The binder covers a largely hydrophobic patch, a helix and its neighbouring loops, on a cell division inhibitor from the Bacteroidota/Chlorobiota group. All structures and binding effects here are computed predictions, not experimental findings.

Target sequence: MINIKYKSGFYYLKSKQKLNTSLAKSWQFFSNPKNLFKITPKHMNFEILSDFNSMYEGLIIKYRVSPFPFTRVGWTTKITYVEKPFGFIDKQISGPFSFWEHEHKFEEKNKILWAYDVVKFKLPLGFIGRFFGGKIVKYQLKNIFEFRTKQLNKLFKK

Starting minibinder, 63 residues: SREEELKEFQELAVMGEKLLAGTAYYIKNVAKTDEQKRRGRKAFGTILMLYMMALQRIAELKQ

In silico complex, binder last:
Amino acid sequence: MINIKYKSGFYYLKSKQKLNTSLAKSWQFFSNPKNLFKITPKHMNFEILSDFNSMYEGLIIKYRVSPFPFTRVGWTTKITYVEKPFGFIDKQISGPFSFWEHEHKFEEKNKILWAYDVVKFKLPLGFIGRFFGGKIVKYQLKNIFEFRTKQLNKLFKK
Amino acid sequence: SREEELKEFQELAVMGEKLLAGTAYYIKNVAKTDEQKRRGRKAFGTILMLYMMALQRIAELKQ
Repeated sequence: MINIKYKSGFYYLKSKQKLNTSLAKSWQFFSNPKNLFKITPKHMNFEILSDFNSMYEGLIIKYRVSPFPFTRVGWTTKITYVEKPFGFIDKQISGPFSFWEHEHKFEEKNKILWAYDVVKFKLPLGFIGRFFGGKIVKYQLKNIFEFRTKQLNKLFKK
Repeated sequence: SREEELKEFQELAVMGEKLLAGTAYYIKNVAKTDEQKRRGRKAFGTILMLYMMALQRIAELKQ
């Protein structure tokens, strides 16, 4: 279930999903950003530019995406918090948003994993970004996270 | 509704066209420094990307 709300100058996207997996397996998957292409829509041509072996606080990840044909957007994020195997936070250093912070949280109860996503973000271009871009970006993020949900269900099937 | 969403995105596309034209005018006729021109081009690129997303949604809704 994906919900996007606007509050006090920021948008908040929240997602909650039940997966048939363990906490250890979910951490192995999500803590490796090279796995993100498996849950990102194919047309975006997700590409990791950084090389790393493990997730740690301070890790810088550079990547590129094409939200449209013939466009290419660079994105640089920093891992600002890690609590293995329960979660991590990444924050945009450079990219298409004026602010982007993504919290990943994992909780296992009775052999069922709950994966939570909270994205706090702010559109570029101030009032123009909000009033022109708000509905457009909300639609695109909803599509991206719906695809993510579907792919995760497939990857963690019995 | 699908019809209401189509109308909304069509209005957004019109707004996008006006913003692109206004930004192009600013870059050509108003911006004086290299920094102002750079910021204008960046804004134009951002508006263009959002505009194209709106057009894509309009096409989807007409199917």

The binder's first helix lies against target Ile128, Phe132, Lys135 and Ile136. Its second helix shares that surface and extends to target Leu125 at one end and Phe68, Tyr139 and Gln140 at the other.

## Mutant 1: Leu50Trp

Engineered into the starting design, Leu50Trp is predicted to tighten binding. Leucine, on the second helix, touches target Phe132, Gly133 and Ile136. Tryptophan gives up Ile136 but adds Leu123, Pro124, Leu125, Ile128, Gly129 and Val137, so its broad ring probably fills the space between the target's loop and helix. This mutant becomes the parent sequence, on which further swaps are made.

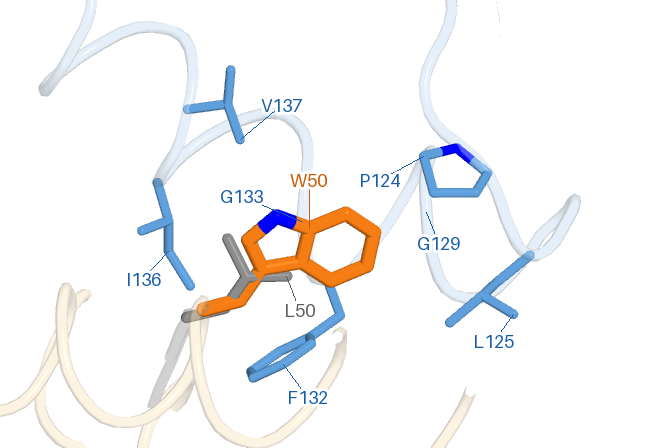
Leu50Trp, with the old side chain gray, the new one orange, and target residues including Pro124, Leu125 and Phe132 blue. In every panel, a dashed line is a polar contact in that particular model; the description keeps to bonds found in a majority of the models.

## Mutant 2: Ala43Leu

Relative to the parent sequence, Ala43Leu makes a far poorer predicted binder. Alanine rests against target Leu125, whereas the leucine mutant cannot be placed reliably. There may be room here for only a small side chain.

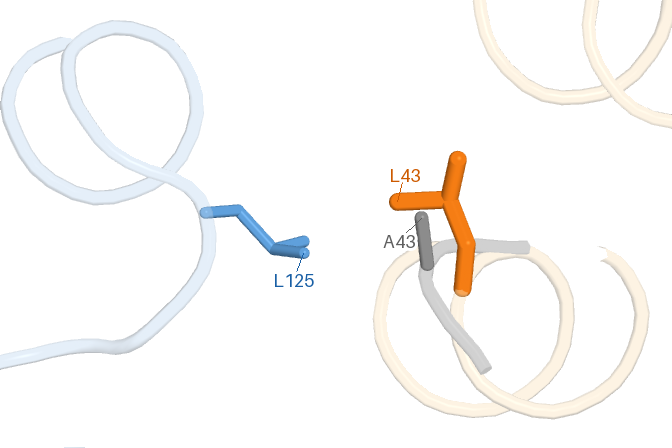
Ala43Leu beside target Leu125.

## Mutant 3: Met52Leu

Met52Leu makes the modelled interaction neither stronger nor weaker. Both side chains lie against target Phe68, which apparently accepts either hydrophobic partner. Methionine stays.

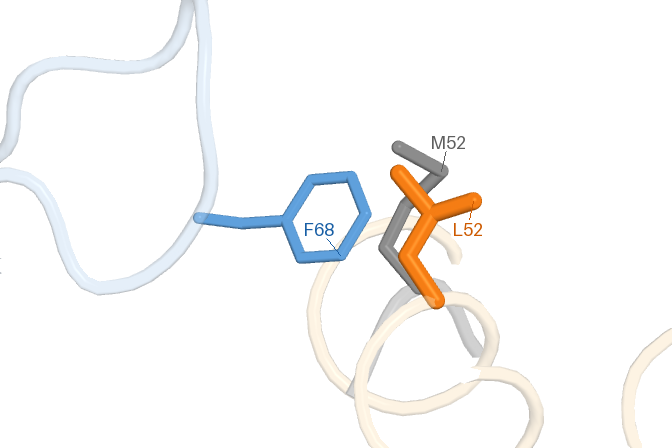
Met52Leu beside target Phe68.

## Mutant 4: Met53Trp

Met53Trp is probably indistinguishable from the parent sequence in predicted binding. Tryptophan keeps target Ile136 and Gln140 and trades Phe68 for Pro67, hydrogen bonding to its backbone. The gain and loss may cancel, and the swap is not kept.

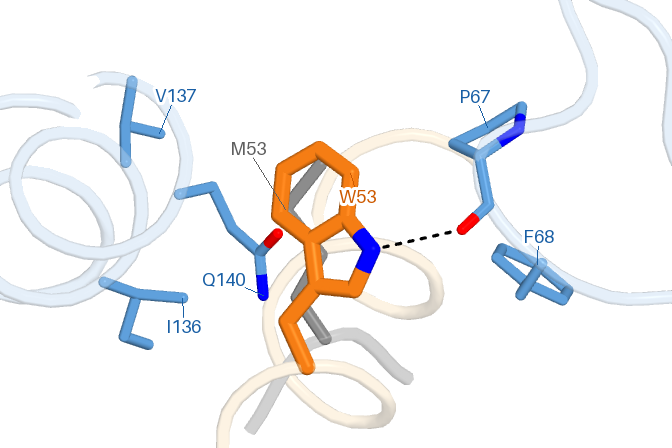
Met53Trp among target Pro67, Phe68, Ile136 and Gln140.

## Mutant 5: Glu60Asp

Glu60Asp seems to leave predicted affinity intact. The shorter aspartate loses the hydrogen bond to target Tyr139 and finds no lasting replacement, suggesting that this bond contributes little. Glutamate stays.

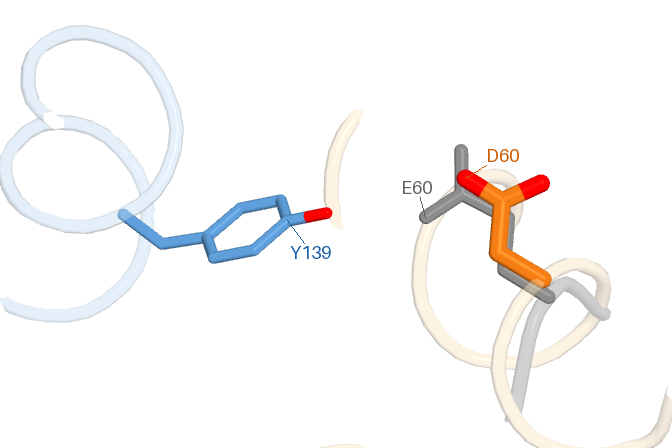
Glu60Asp near target Tyr139.

## Mutant 6: Arg57Ile

Built into the parent sequence, Arg57Ile greatly tightens predicted binding. Arginine leans on target Tyr139 and hydrogen bonds to it; isoleucine forgoes the bond and packs against both Tyr139 and Gln140. Binder Phe9 also gains target Lys135, and binder Met49 gains Pro96. A compact hydrophobe plausibly covers this spot without the cost of partly burying a charge. The swap is carried forward.

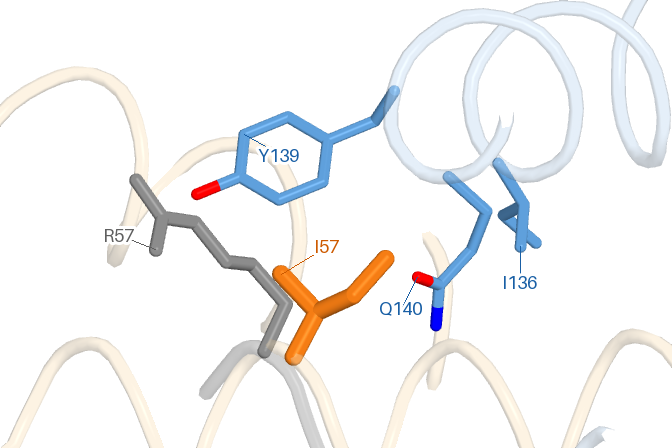
Arg57Ile with target Ile136, Tyr139 and Gln140.

## Mutant 7: Trp50His

Trp50His is expected to make a much poorer binder than the parent sequence. Tryptophan's wide footprint gives way to contacts with only target Phe132 and Ile136. The binder shifts, and its Glu8 loses a salt bridge to target Lys135. The smaller, more polar ring probably suits this hydrophobic space badly.

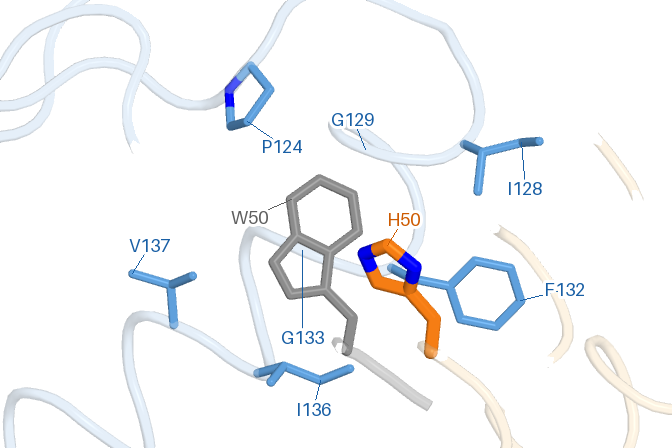
Trp50His with target Pro124, Phe132 and Ile136.

## Mutant 8: Met52Leu

With Ile57 now in the binder, Met52Leu again leaves the computed interaction about as strong. Leucine preserves the contact with target Phe68, while binder Met49 loses target Pro96 at no evident cost. The parent sequence is unchanged.

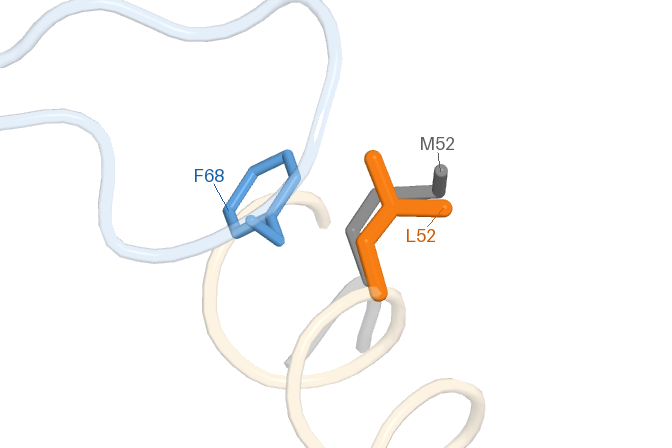
Met52Leu next to target Phe68.

## Mutant 9: Trp50Met

Trp50Met is flagged in the prediction as probably far looser than the parent sequence. Methionine retains only target Leu125, Phe132 and Gly133, and binder Leu19 comes off target Ile128. Hydrophobicity alone seems insufficient, as a thin, flexible chain cannot cover what the flat ring does.

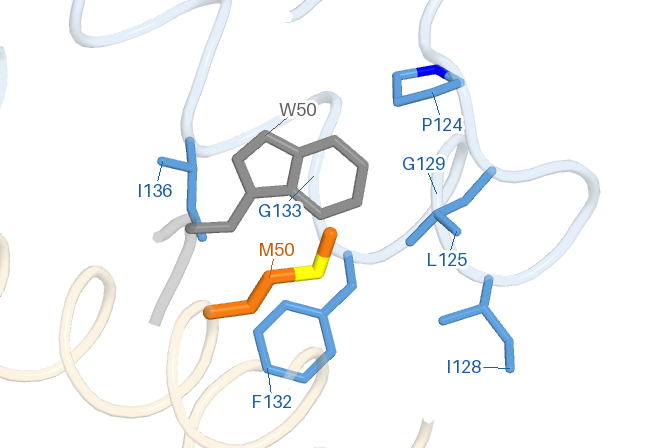
Trp50Met with target Leu125, Phe132 and Gly133.

## Mutant 10: Leu12Thr

Leu12Thr appears to leave modelled affinity unchanged. On the first helix, threonine keeps target Phe132 and exchanges Lys135 for Ile136. Its methyl group may supply enough nonpolar contact, but leucine stays.

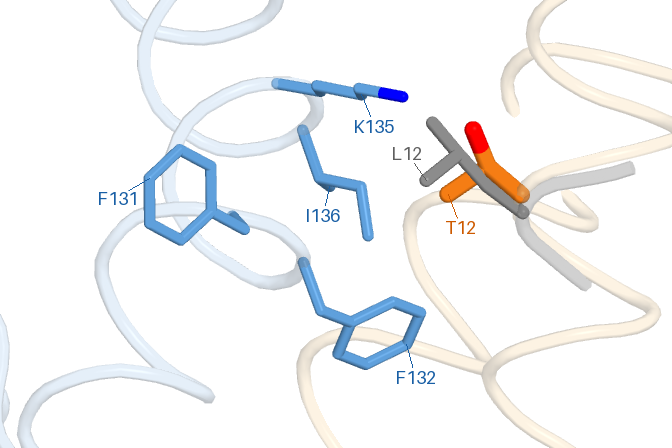
Leu12Thr with target Phe132, Lys135 and Ile136.

## Mutant 11: Thr46Ile

Introduced into the parent sequence, Thr46Ile preserves predicted binding. Isoleucine adds target Pro124 to the existing Leu125 contact, while binder Met49 loses target Pro96. The extra hydrophobic surface brings no clear benefit and is not kept.

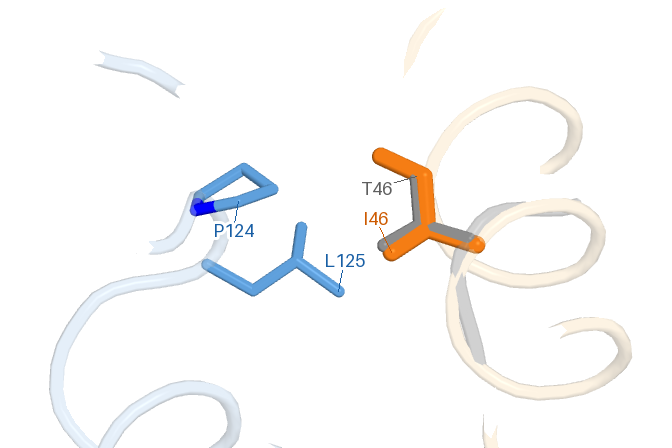
Thr46Ile beside target Pro124 and Leu125.

## Mutant 12: Gln56Ser

Relative to the parent sequence, Gln56Ser gives an equivalent predicted binder. Glutamine only grazes target Pro69, and serine grazes Phe68 and Pro69, so there is probably little to lose. Glutamine stays.

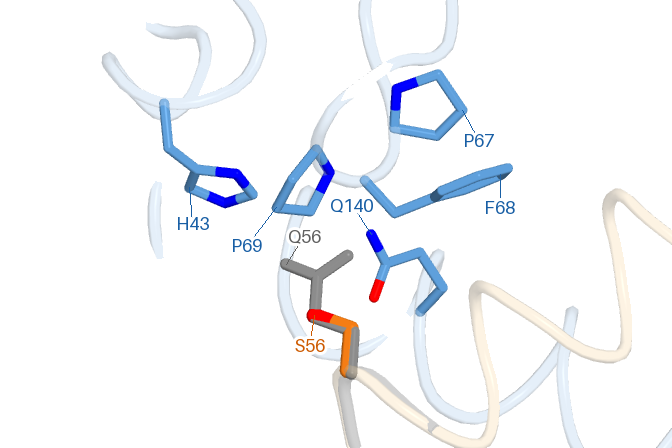
Gln56Ser near target Pro67, Phe68 and Pro69.

## Mutant 13: Trp50Ile

Trp50Ile makes the modelled interaction much weaker. Of tryptophan's target partners, only Phe132 remains. The binder moves, its Leu19 and Ala43 leaving target Ile128 and Leu125 respectively. A short, branched side chain probably cannot reach across to the loop.

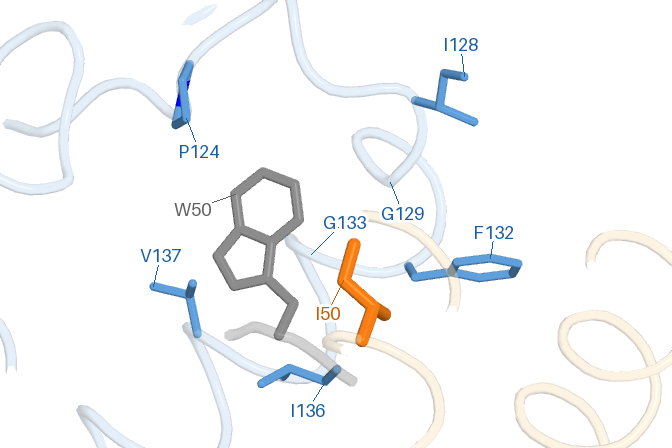
Trp50Ile with target Pro124, Ile128 and Phe132.

## Mutant 14: Met52Gly + Ala54Leu + Gln56Asn

Met52Gly + Ala54Leu + Gln56Asn is predicted to bind more tightly than the parent sequence. Where alanine touches target Ile136, leucine also reaches Phe132. Glycine nearly abandons target Phe68, and asparagine only brushes Phe68 and Pro69. Fuller packing at binder position 54 is a plausible cause, but no swap is tested alone. All three are carried forward.

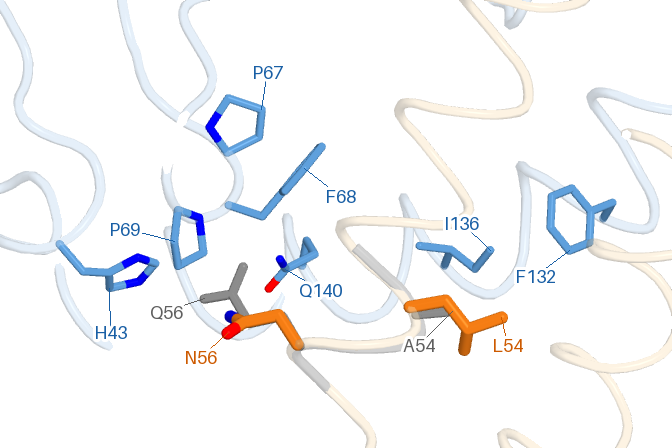
Ala54Leu and Gln56Asn with target Phe68, Pro69, Phe132 and Ile136.

## Mutant 15: Gly52Pro

Gly52Pro seems to diminish predicted affinity sharply. The faint contact with target Phe68 disappears, and binder Leu12, Leu19 and Ala43 lose contacts too. Proline lacks the backbone NH that a helix relies on, so it probably distorts the second helix.

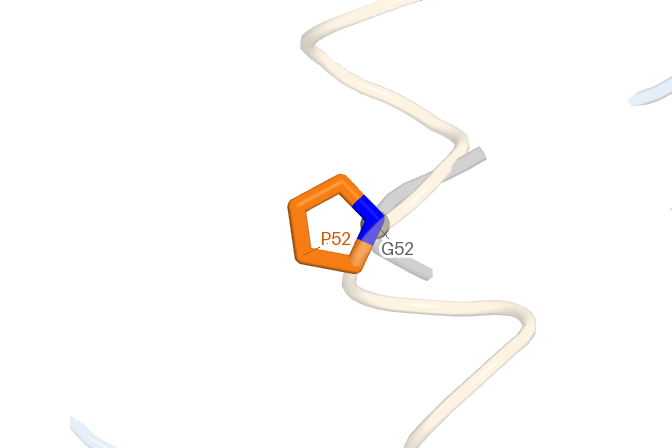
Gly52Pro, with the old binder laid onto the new pose and no target residue close enough to draw.

## Mutant 16: Asn56Tyr

Engineered into the parent sequence, Asn56Tyr greatly loosens computed binding. Tyrosine presses on target Phe68 and Pro69, which asparagine merely skims, but the binder's first helix loses contacts with target Ile128, Phe132 and Ile136. Bulk at this edge may disturb the central packing.

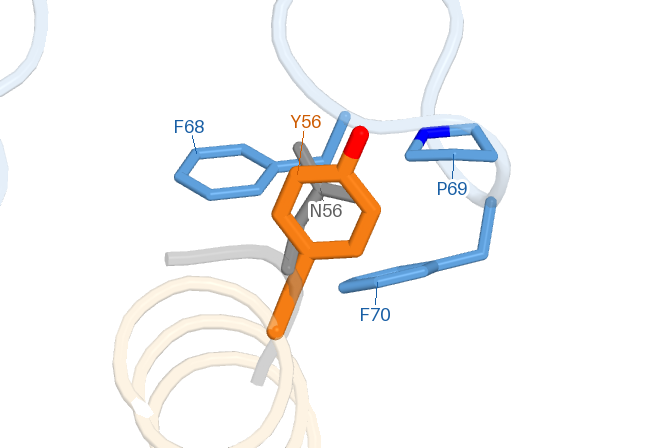
Asn56Tyr beside target Phe68, Pro69 and Phe70.

## Mutant 17: Trp50Leu

Relative to the parent sequence, Trp50Leu makes a poorer predicted binder. The restored leucine holds only target Phe132 and Gly133, losing the loop. The swaps adopted since the first mutant apparently do not make tryptophan dispensable.

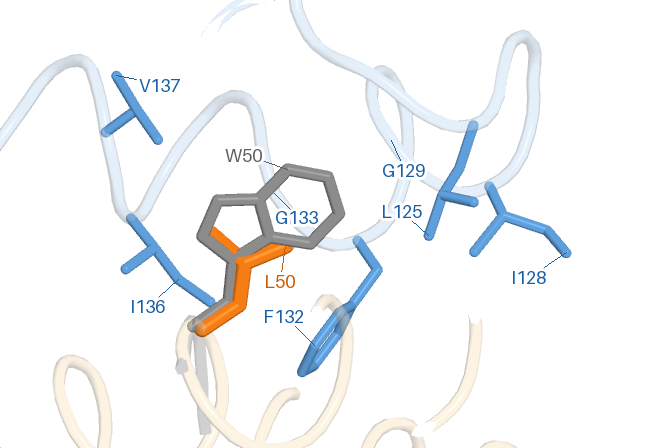
Trp50Leu with target Leu125, Phe132 and Gly133.

## Mutant 18: Leu12Ser + Trp50Tyr + Leu54Ala

Leu12Ser + Trp50Tyr + Leu54Ala makes the predicted interaction far weaker. Serine scarcely reaches target Phe132 and Ile136, tyrosine keeps Phe132, Gly133 and Val137 but misses the loop, and alanine loses Phe132. Thinner packing around Phe132 is a likely cause, though the blame cannot be divided among the swaps.

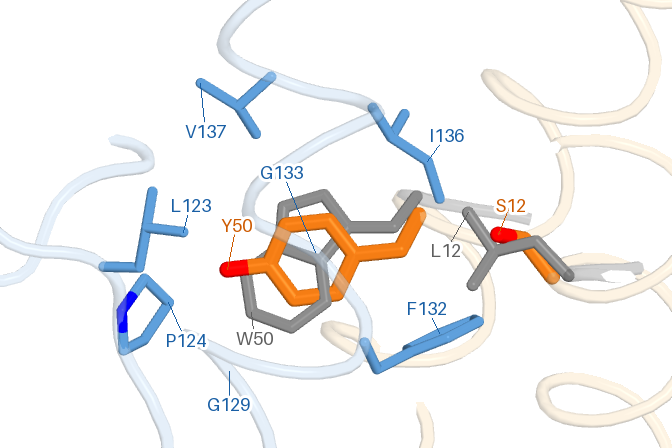
Trp50Tyr and Leu12Ser with target Pro124, Phe132, Ile136 and Val137.

## Mutant 19: Ile57Tyr

Ile57Tyr is probably far looser than the parent sequence, as modelled. Isoleucine sits against target Tyr139 and Gln140, whereas the tyrosine mutant yields no dependable bound structure. The rigid ring may not fit, but there are no contacts to confirm this.

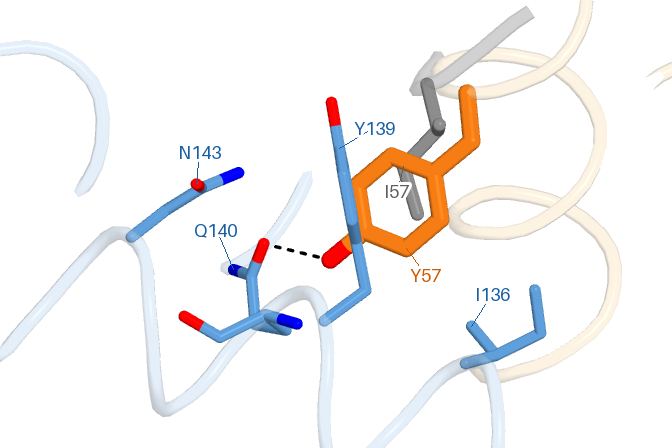
Ile57Tyr with target Ile136, Tyr139, Gln140 and Asn143.

## What the target wants

The best design carries Leu50Trp + Met52Gly + Ala54Leu + Gln56Asn + Arg57Ile. It is predicted to bind far better than the start, and its interface is modelled with confidence.

Final sequence: SREEELKEFQELAVMGEKLLAGTAYYIKNVAKTDEQKRRGRKAFGTILMWYGMLLNIIAELKQ

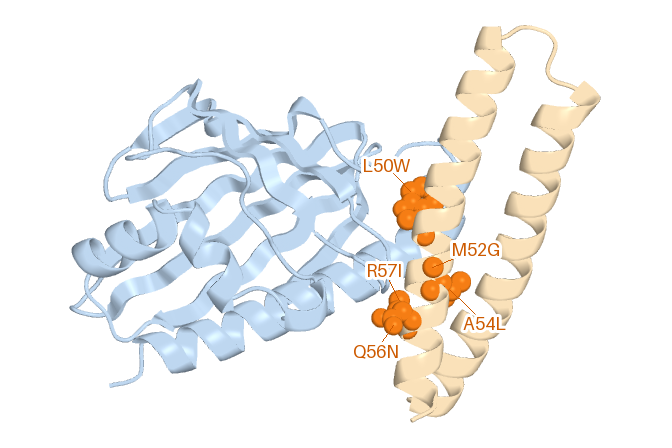
The final complex, with the target pale blue, the binder pale orange, and side chains that differ from the start as orange spheres.

The predictions favor two anchors on the binder's second helix. Position 50 wants tryptophan, spanning the target's Leu123 to Leu125 loop and the helix around Phe132; leucine does worse, and histidine, methionine and isoleucine much worse. Position 57 wants a compact hydrophobe against target Tyr139 and Gln140, with isoleucine far ahead of arginine or tyrosine.

Around these anchors, binder Leu12, Met15, Leu19, Ile47 and Leu54 enclose target Phe132, although the case for Leu54 rests on combined swaps. Binder Met53 bridges target Phe68 and Ile136, and binder Glu8 pairs with target Lys135. Binder positions 12, 46, 52, 53, 56 and 60 each accept an alternative with little predicted change.

The predictions also favor keeping binder position 43 small, avoiding proline at 52, and avoiding a bulky ring at 56, where added edge contacts come with losses on the central hydrophobic patch.